# A minibinder against a Gelidibacter winged helix-turn-helix regulator

The target was a winged helix-turn-helix transcriptional regulator from Gelidibacter.

Target sequence: MKQQFSKYANSTAKNNFNYCRTCYNHLAGVVGVAITGAMVKRDYLKKLETAYLVTKKGWEWFSQFDISENDFNKSRRAVSRQCIDGTERRPHLAGQLGDKLLEKMLHRGWFKKIENSRELKVTSEGRQALHSYLGMDL

Starting binder: QMTIDEMVDLIDNGMDIDYMIEEVGVSEDKLLAIRNSDDDEELEAFFRKYEDFFREMRREYRRRQ

Structure prediction before any mutation:
């Protein structure tokens, strides 16, 4: 349980950080949780005890980003896992798949990195793409 | 006793990086290096160094399921 964040946690900088950021190399915050939830809702992922099952429909969806199941056989790290987001207290997609997806989204310009921070900015291109690919309204 | 796979799962899936930096005091660079490591001895040494913390986090992670 995180309790040591400032009791003044509603600052604009804190709100922006909680909205969209990285956790390790995968997407977190409000946006990361929302993206993960949208994939579950669309049956691209099925929630298991600690992981996700990536459905056949899910692998077809990920292939649009040149992501295939075969990409993940070289590491002992889990392909897809649940990470409980520190601020949202709901899962965001982690594991090698979470890492690869964020890599592809950054390459496509959906997010911009903030120098010396784990905060990400959602670009106008990102909002449009997330709406188009996942039905999300950011 | 935790397996290597369980240790990697705790870092990748059960432990938000903010918590590790703030509560455990491990640098972000070290956490990223460990997360991406395939070196079993390095992983075991890291988890042994913070063994009590990882036992507590394993309990917390399991209760969130």
């Amino acid at each position: 349980m995180k309790q040591q964040f400032s009791k003044y946690a509603n600052s604009t900088a804190k709100n922006n950080f909680n909205y969209c950021r990285t956790c390790y190399n995968h997407l977190a915050g409000v946006v990361g949780v929302a993206i993960t939830g949208a994939m579950v809702k669309r049956d691209y992922l099925k929630k298991l005890e600690t992981a996700y099952l990536v459905t056949k429909k899910g692998w077809e969806w990920f292939s649009q980003f040149d992501i295939s199941e075969n990409d993940f056989n070289k590491s002992r790290r889990a392909v897809s896992r649940q990470c409980i987001d520190g601020t949202e207290r709901r899962p965001h997609l982690a594991g090698q798949l979470g890492d690869k997806l964020l890599e592809k989204m950054l390459h496509r310009g959906w997010f911009k990195k903030i120098e010396n921070s784990r905060e990400l900015k959602v670009t106008s291109e990102g909002r449009q793409a997330l709406h188009s690919y996942l039905g999300m309204d950011l | 006793q935790m397996t290597i796979d369980e240790m990697v799962d705790l870092i990748d899936n059960g432990m938000d990086i903010d918590y590790m930096i703030e509560e455990v005091g491990v640098s972000e660079d070290k956490l990223l290096a460990i997360r991406n490591s395939d070196d079993d001895e390095e992983l075991e040494a890291f988890f042994r160094k913070y063994e009590d913390f990882f036992r507590e986090m394993r309990r917390e992670y399991r209760r969130r399921q």

All structures and binding outcomes here were computed, and none was measured.

## Binder helices 1 and 3

L31F/R35M probably left the binder gripping the target less tightly, according to the prediction. In helix 3, a leucine became a bulkier aromatic and an arginine lost its charge. Neither this candidate nor the starting design could be placed reliably on the target, so no contacts explained the drop.

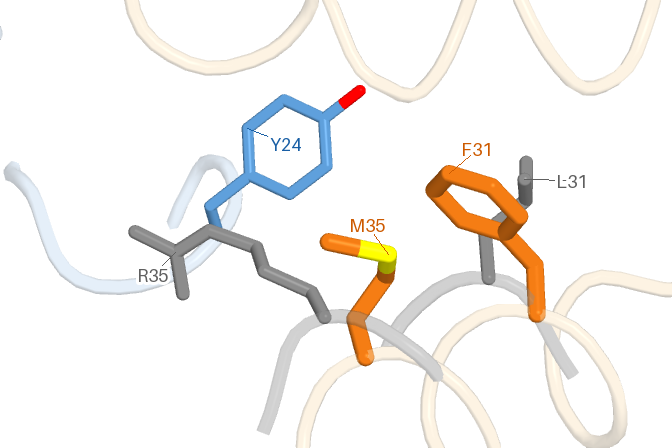
L31F/R35M near target Y24, with the old binder laid onto the new pose, old side chains in gray, new ones in orange and target residues in blue. Throughout, dashed lines are the polar contacts of just the one model drawn; a bond that most other predictions lack is treated as absent in the text.

I4V/V8F had essentially no predicted effect on binding. Shrinking one hydrophobic side chain in helix 1 and enlarging another left the pose unresolved, and the starting design remained the incumbent.

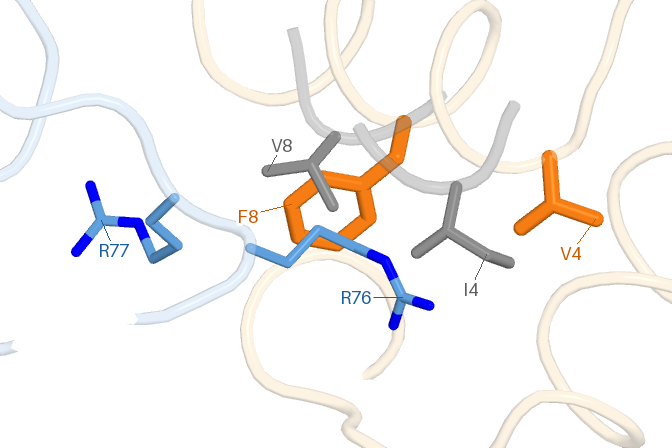
I4V/V8F beside target R76 and R77.

E28G/L32S was tried, and modelled binding dropped. Glycine and serine both favor helices less than the residues they replaced, which may have loosened helix 3, though there was still no dependable pose to check.

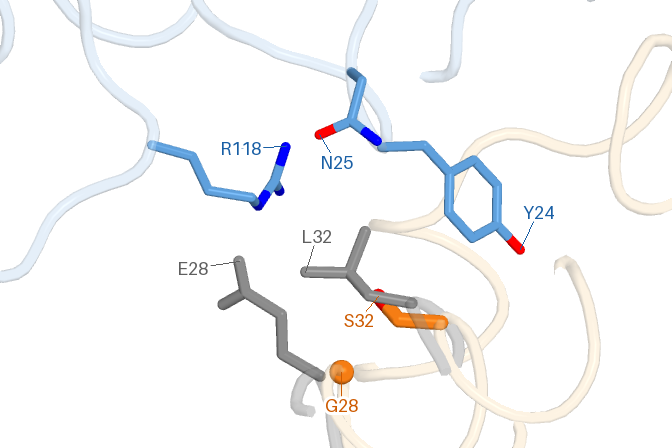
E28G/L32S with target Y24, N25 and R118.

R35H/S37T was predicted to leave the binder holding the target more tightly. A defined pose emerged: binder H35, in helix 3, lay against target Y24, and the backbone of binder T37, in the following loop, hydrogen-bonded to target R76. A mostly neutral ring plausibly suited a tyrosine on this arginine-rich surface better than another arginine did, but neither mutation was tested alone. This candidate became the incumbent.

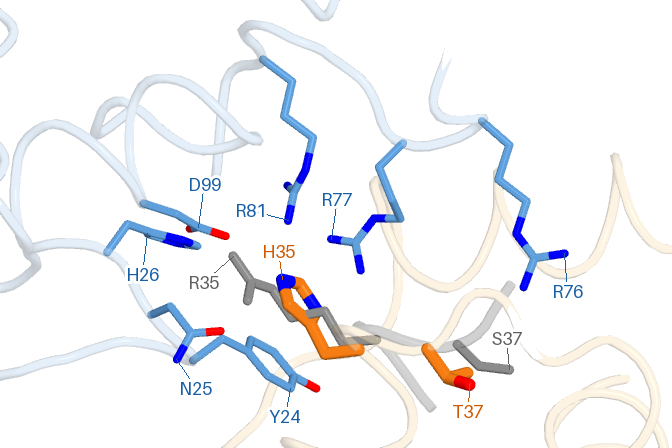
R35H/S37T among target residues including Y24, R76, R77 and R81.

## Binder helix 2 and the region from helix 3 into helix 4

D18G/D40K was computed to be strongly unfavorable. Binder D18, in helix 2, had formed a salt bridge with target R118, and binder D40, in helix 4, another with target R76. With one charge removed and the other reversed, no reliable pose remained, suggesting that acids opposite these arginines helped position the binder.

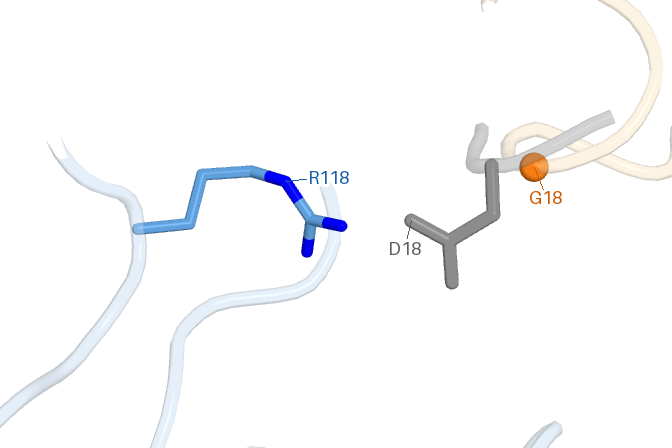
D18G and target R118, with the variant laid onto the earlier design's pose.

With D18P/L32A, modelled binding fell steeply. Proline could not keep the salt bridge to target R118, and alanine removed most of the helix 3 leucine that had rested on target Y24. Either loss, or proline's constraint on the backbone, could explain why the pose became uncertain.

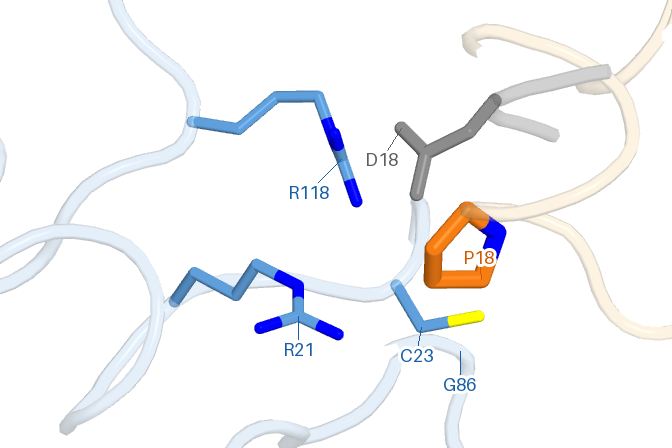
D18P with target R21, C23, G86 and R118.

I17S/N36F was expected to leave the binder far less tightly bound. Binder I17 had nestled against target C23, Y24 and R118, while binder N36, in helix 3, had hydrogen-bonded to target N25. Serine offered little hydrophobic surface and phenylalanine no polar group, which may be why the candidate found no clear placement. R35H/S37T remained the incumbent.

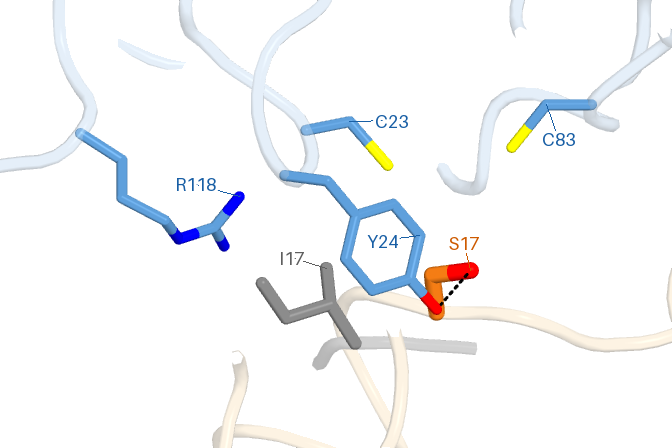
I17S with target C23, Y24, C83 and R118.

## Binder helices 1 and 4

I4L/F47Y came out strongly favorable in the prediction. Binder residue 4, in helix 1, only grazed target R76 before and after, and residue 47, in helix 4, had no consistent target contact in either form. The pose shifted, however. Binder N13 met target T50, and binder D16 met target D85 despite their like charges. Binder D12, E28 and N36 lost their contacts with target A78, R118 and N25, respectively. The mutated residues' own contacts did not explain the gain, which may have come from repacking within the binder. Both mutations were carried forward.

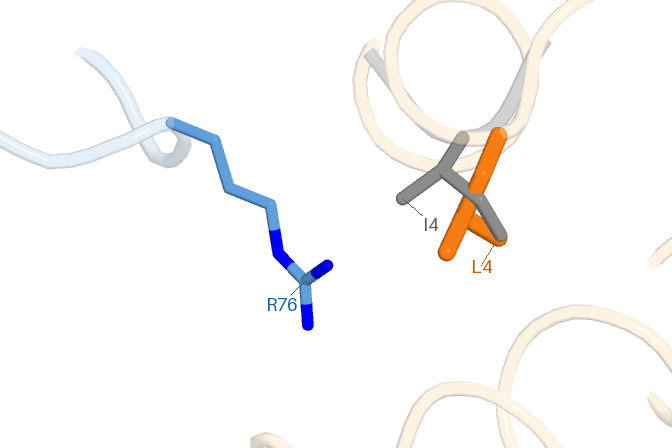
I4L near target R76, with the old binder laid onto the new pose.

V8Y/Y61E was tried, and computed binding dropped sharply. In helix 1, binder Y8 lay against target R76 and R77, as valine had. In helix 4, binder Y61 had touched target E49, T50, Q82 and I84 and hydrogen-bonded to the Q82 backbone, and glutamate kept none of this. The new contacts of binder N13 and D16 also disappeared. Losing the broad aromatic ring was a plausible cause, though not an isolated one.

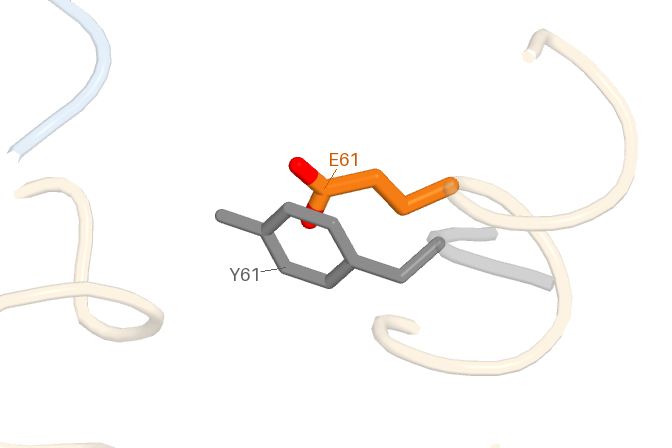
Y61E, with the old binder laid onto the new pose and no target residue near enough to draw.

## Binder helix 2 and the C terminus

I17Y/D18E probably left the binder much more loosely attached, as modelled. Binder I17 had sat against target C23 and Y24, while binder D18 had touched target F17 and formed salt bridges with target R21 and R118. The pose became uncertain although the negative charge was kept, hinting that this patch had little room for larger side chains.

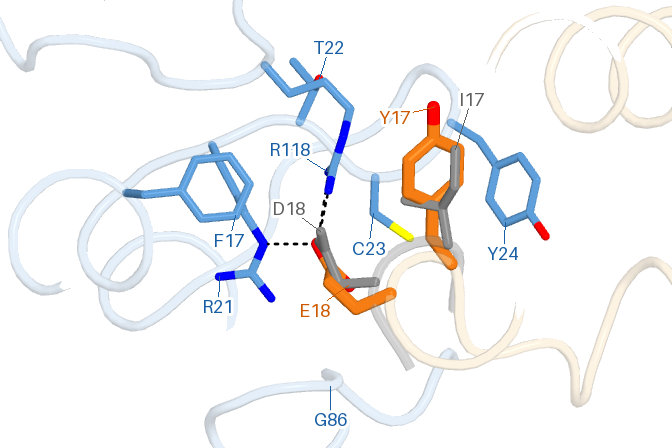
I17Y/D18E among target residues including F17, R21, C23, Y24 and R118.

I17L/Q65M was strongly unfavorable for predicted binding. Binder L17 kept target Y24 but exchanged C23 for R118. At the binder's C terminus, methionine still touched target E49 but lost glutamine's hydrogen bond to the backbone of target L48. Either isoleucine's branching or glutamine's amide may have mattered. The incumbent was unchanged.

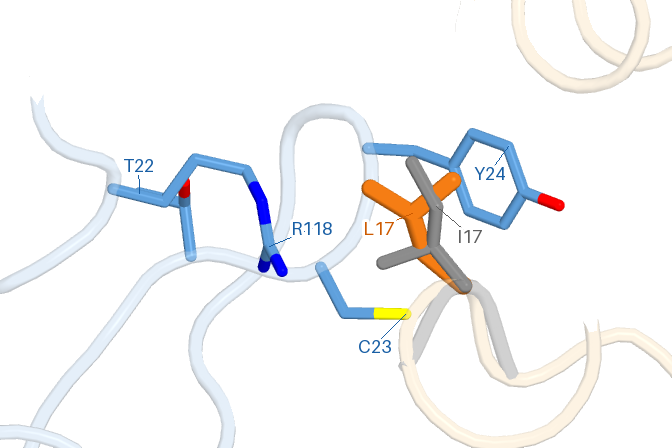
I17L with target T22, C23, Y24 and R118.

## Around target Y24, R76 and R81

A33E/D40E was tried, and modelled binding rose. Binder residue 33, in helix 3, made no lasting target contact before or after, and binder E40 kept the salt bridge with target R76. The contacts therefore did not explain the gain, although glutamate's longer reach or the extra negative charge might have suited this basic surface. The candidate became the incumbent.

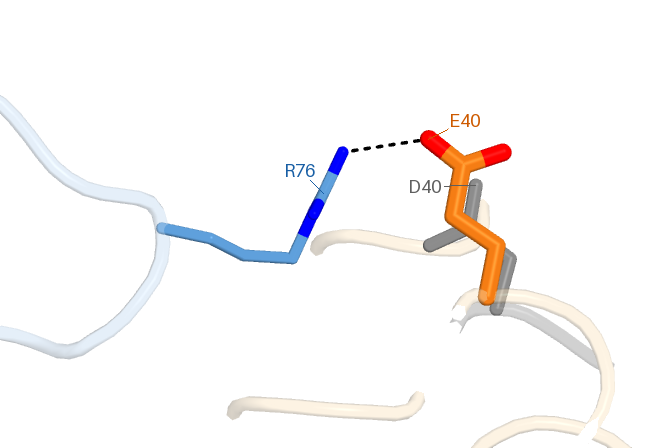
D40E beside target R76.

I11V/L32Q was predicted to leave the binder holding on far less tightly. In helix 1, binder I11 had lacked a stable target contact, whereas valine brushed target Y24. Binder Q32 stayed against Y24 and added a hydrogen bond to target N25. Binder D9 and D16 gained salt bridges with target R81 and R21, but the backbones of binder D12 and M15 lost hydrogen bonds to target R81 and Y24. The added polar contacts apparently did not make up for the altered fit.

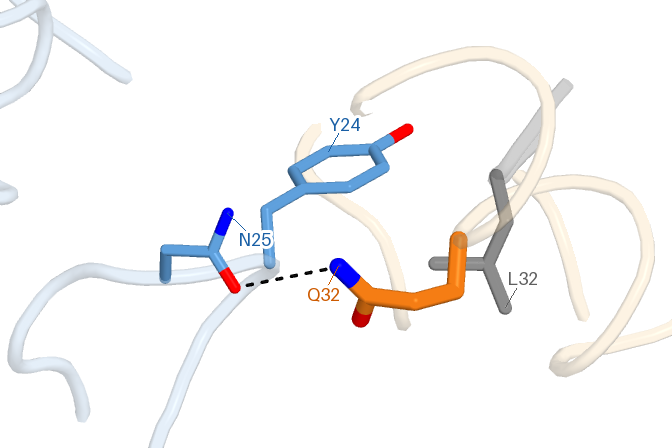
L32Q with target Y24 and N25.

I11V/E42V was computed to be highly unfavorable. Binder residue 42, in helix 4, had no regular target partner in either form, and binder V11 again grazed target Y24. Target R81 again gained binder D9 and lost D12, while binder N13 left target T50. Valine's poor helix propensity may have contributed at either position.

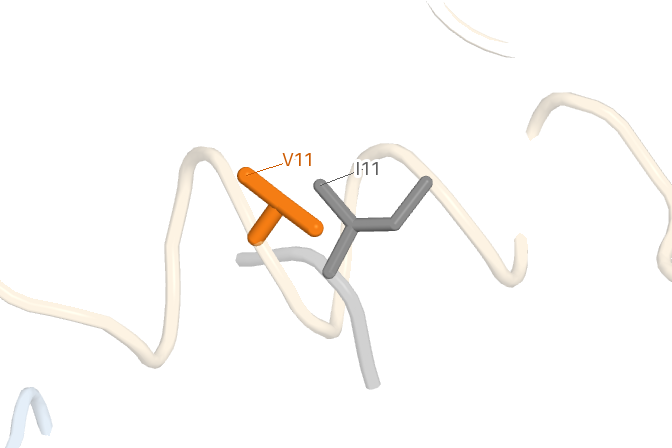
I11V, with no target residue close enough to draw.

With D5A/S27P, predicted binding fell heavily. Alanine removed the salt bridge from binder D5, in helix 1, to target R76, while binder loop position 27 had no persistent target contact either way. Binder D12 took up a salt bridge with R76, but the backbones of binder I34 and T37 lost their hydrogen bonds to target R77. The lost acid may have helped organize these arginines, although an effect of the proline could not be excluded.

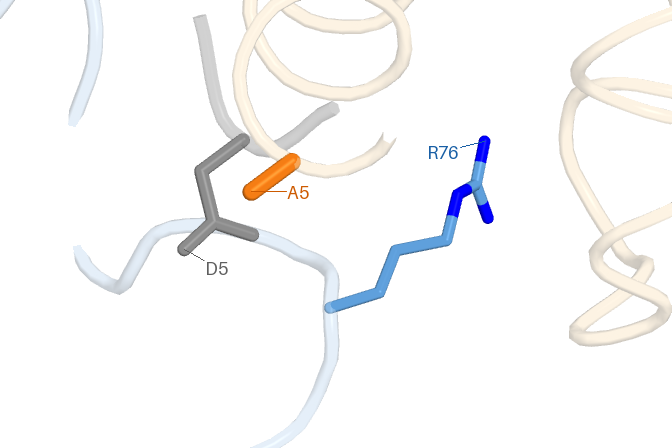
D5A beside target R76.

I11V/D29P was expected to leave the binder much less tightly bound. Binder residue 29, in helix 3, did not steadily engage the target before or after, and binder V11 skimmed target Y24. Binder D9 and D16 gained salt bridges, while D12 and M15 lost their backbone hydrogen bonds to the target. Every candidate containing I11V lost the bond between binder D12 and target R81, which made that mutation a suspect, although it was never tested alone.

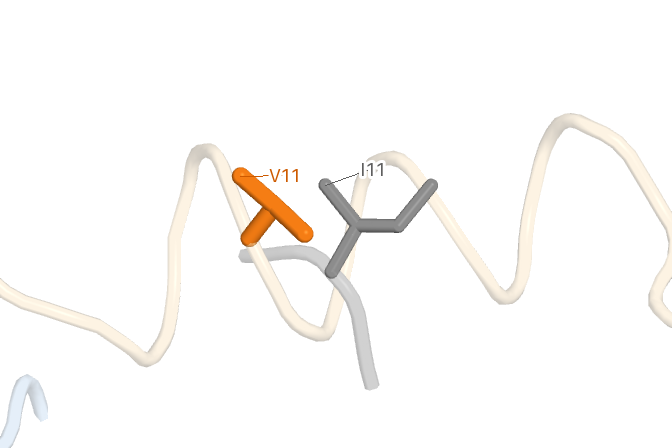
I11V in the I11V/D29P candidate, with no target residue within drawing range.

## The whole interface

The best design carried I4L/A33E/R35H/S37T/D40E/F47Y. It had a confidently modelled interface and was predicted to bind far better than the start.

Final sequence: QMTLDEMVDLIDNGMDIDYMIEEVGVSEDKLLEIHNTDDEEELEAFYRKYEDFFREMRREYRRRQ

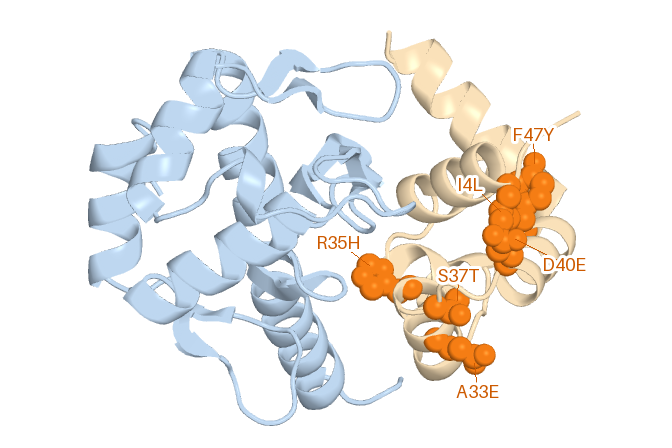
The final complex, with the target in pale blue, the binder in pale orange and side chains that differ from the start as orange spheres.

Because mutations came in pairs, preferences at single positions were inferences. The predictions favored acids opposite the target's arginines: binder D5 and E40 at target R76, binder D12 at target R77, and binder D18 at target R21 and R118. They also favored hydrophobic or ring-shaped side chains around target Y24, supplied by binder M15, I17, L31, L32 and H35. At the C-terminal end, they favored an aromatic binder Y61 against target T50, Q82 and I84, and a Q65 amide able to reach the target's backbone. Binder L4 and Y47 belonged to the favored pose despite having little direct contact.

The predictions disfavored candidates that removed those acids at binder positions 5, 18 or 40, made L32 small or polar, or replaced Y61. Even conservative changes at binder I11, I17 and D18 accompanied large losses, and new salt bridges were a poor trade when backbone hydrogen bonds to target Y24, R77 or R81 were lost.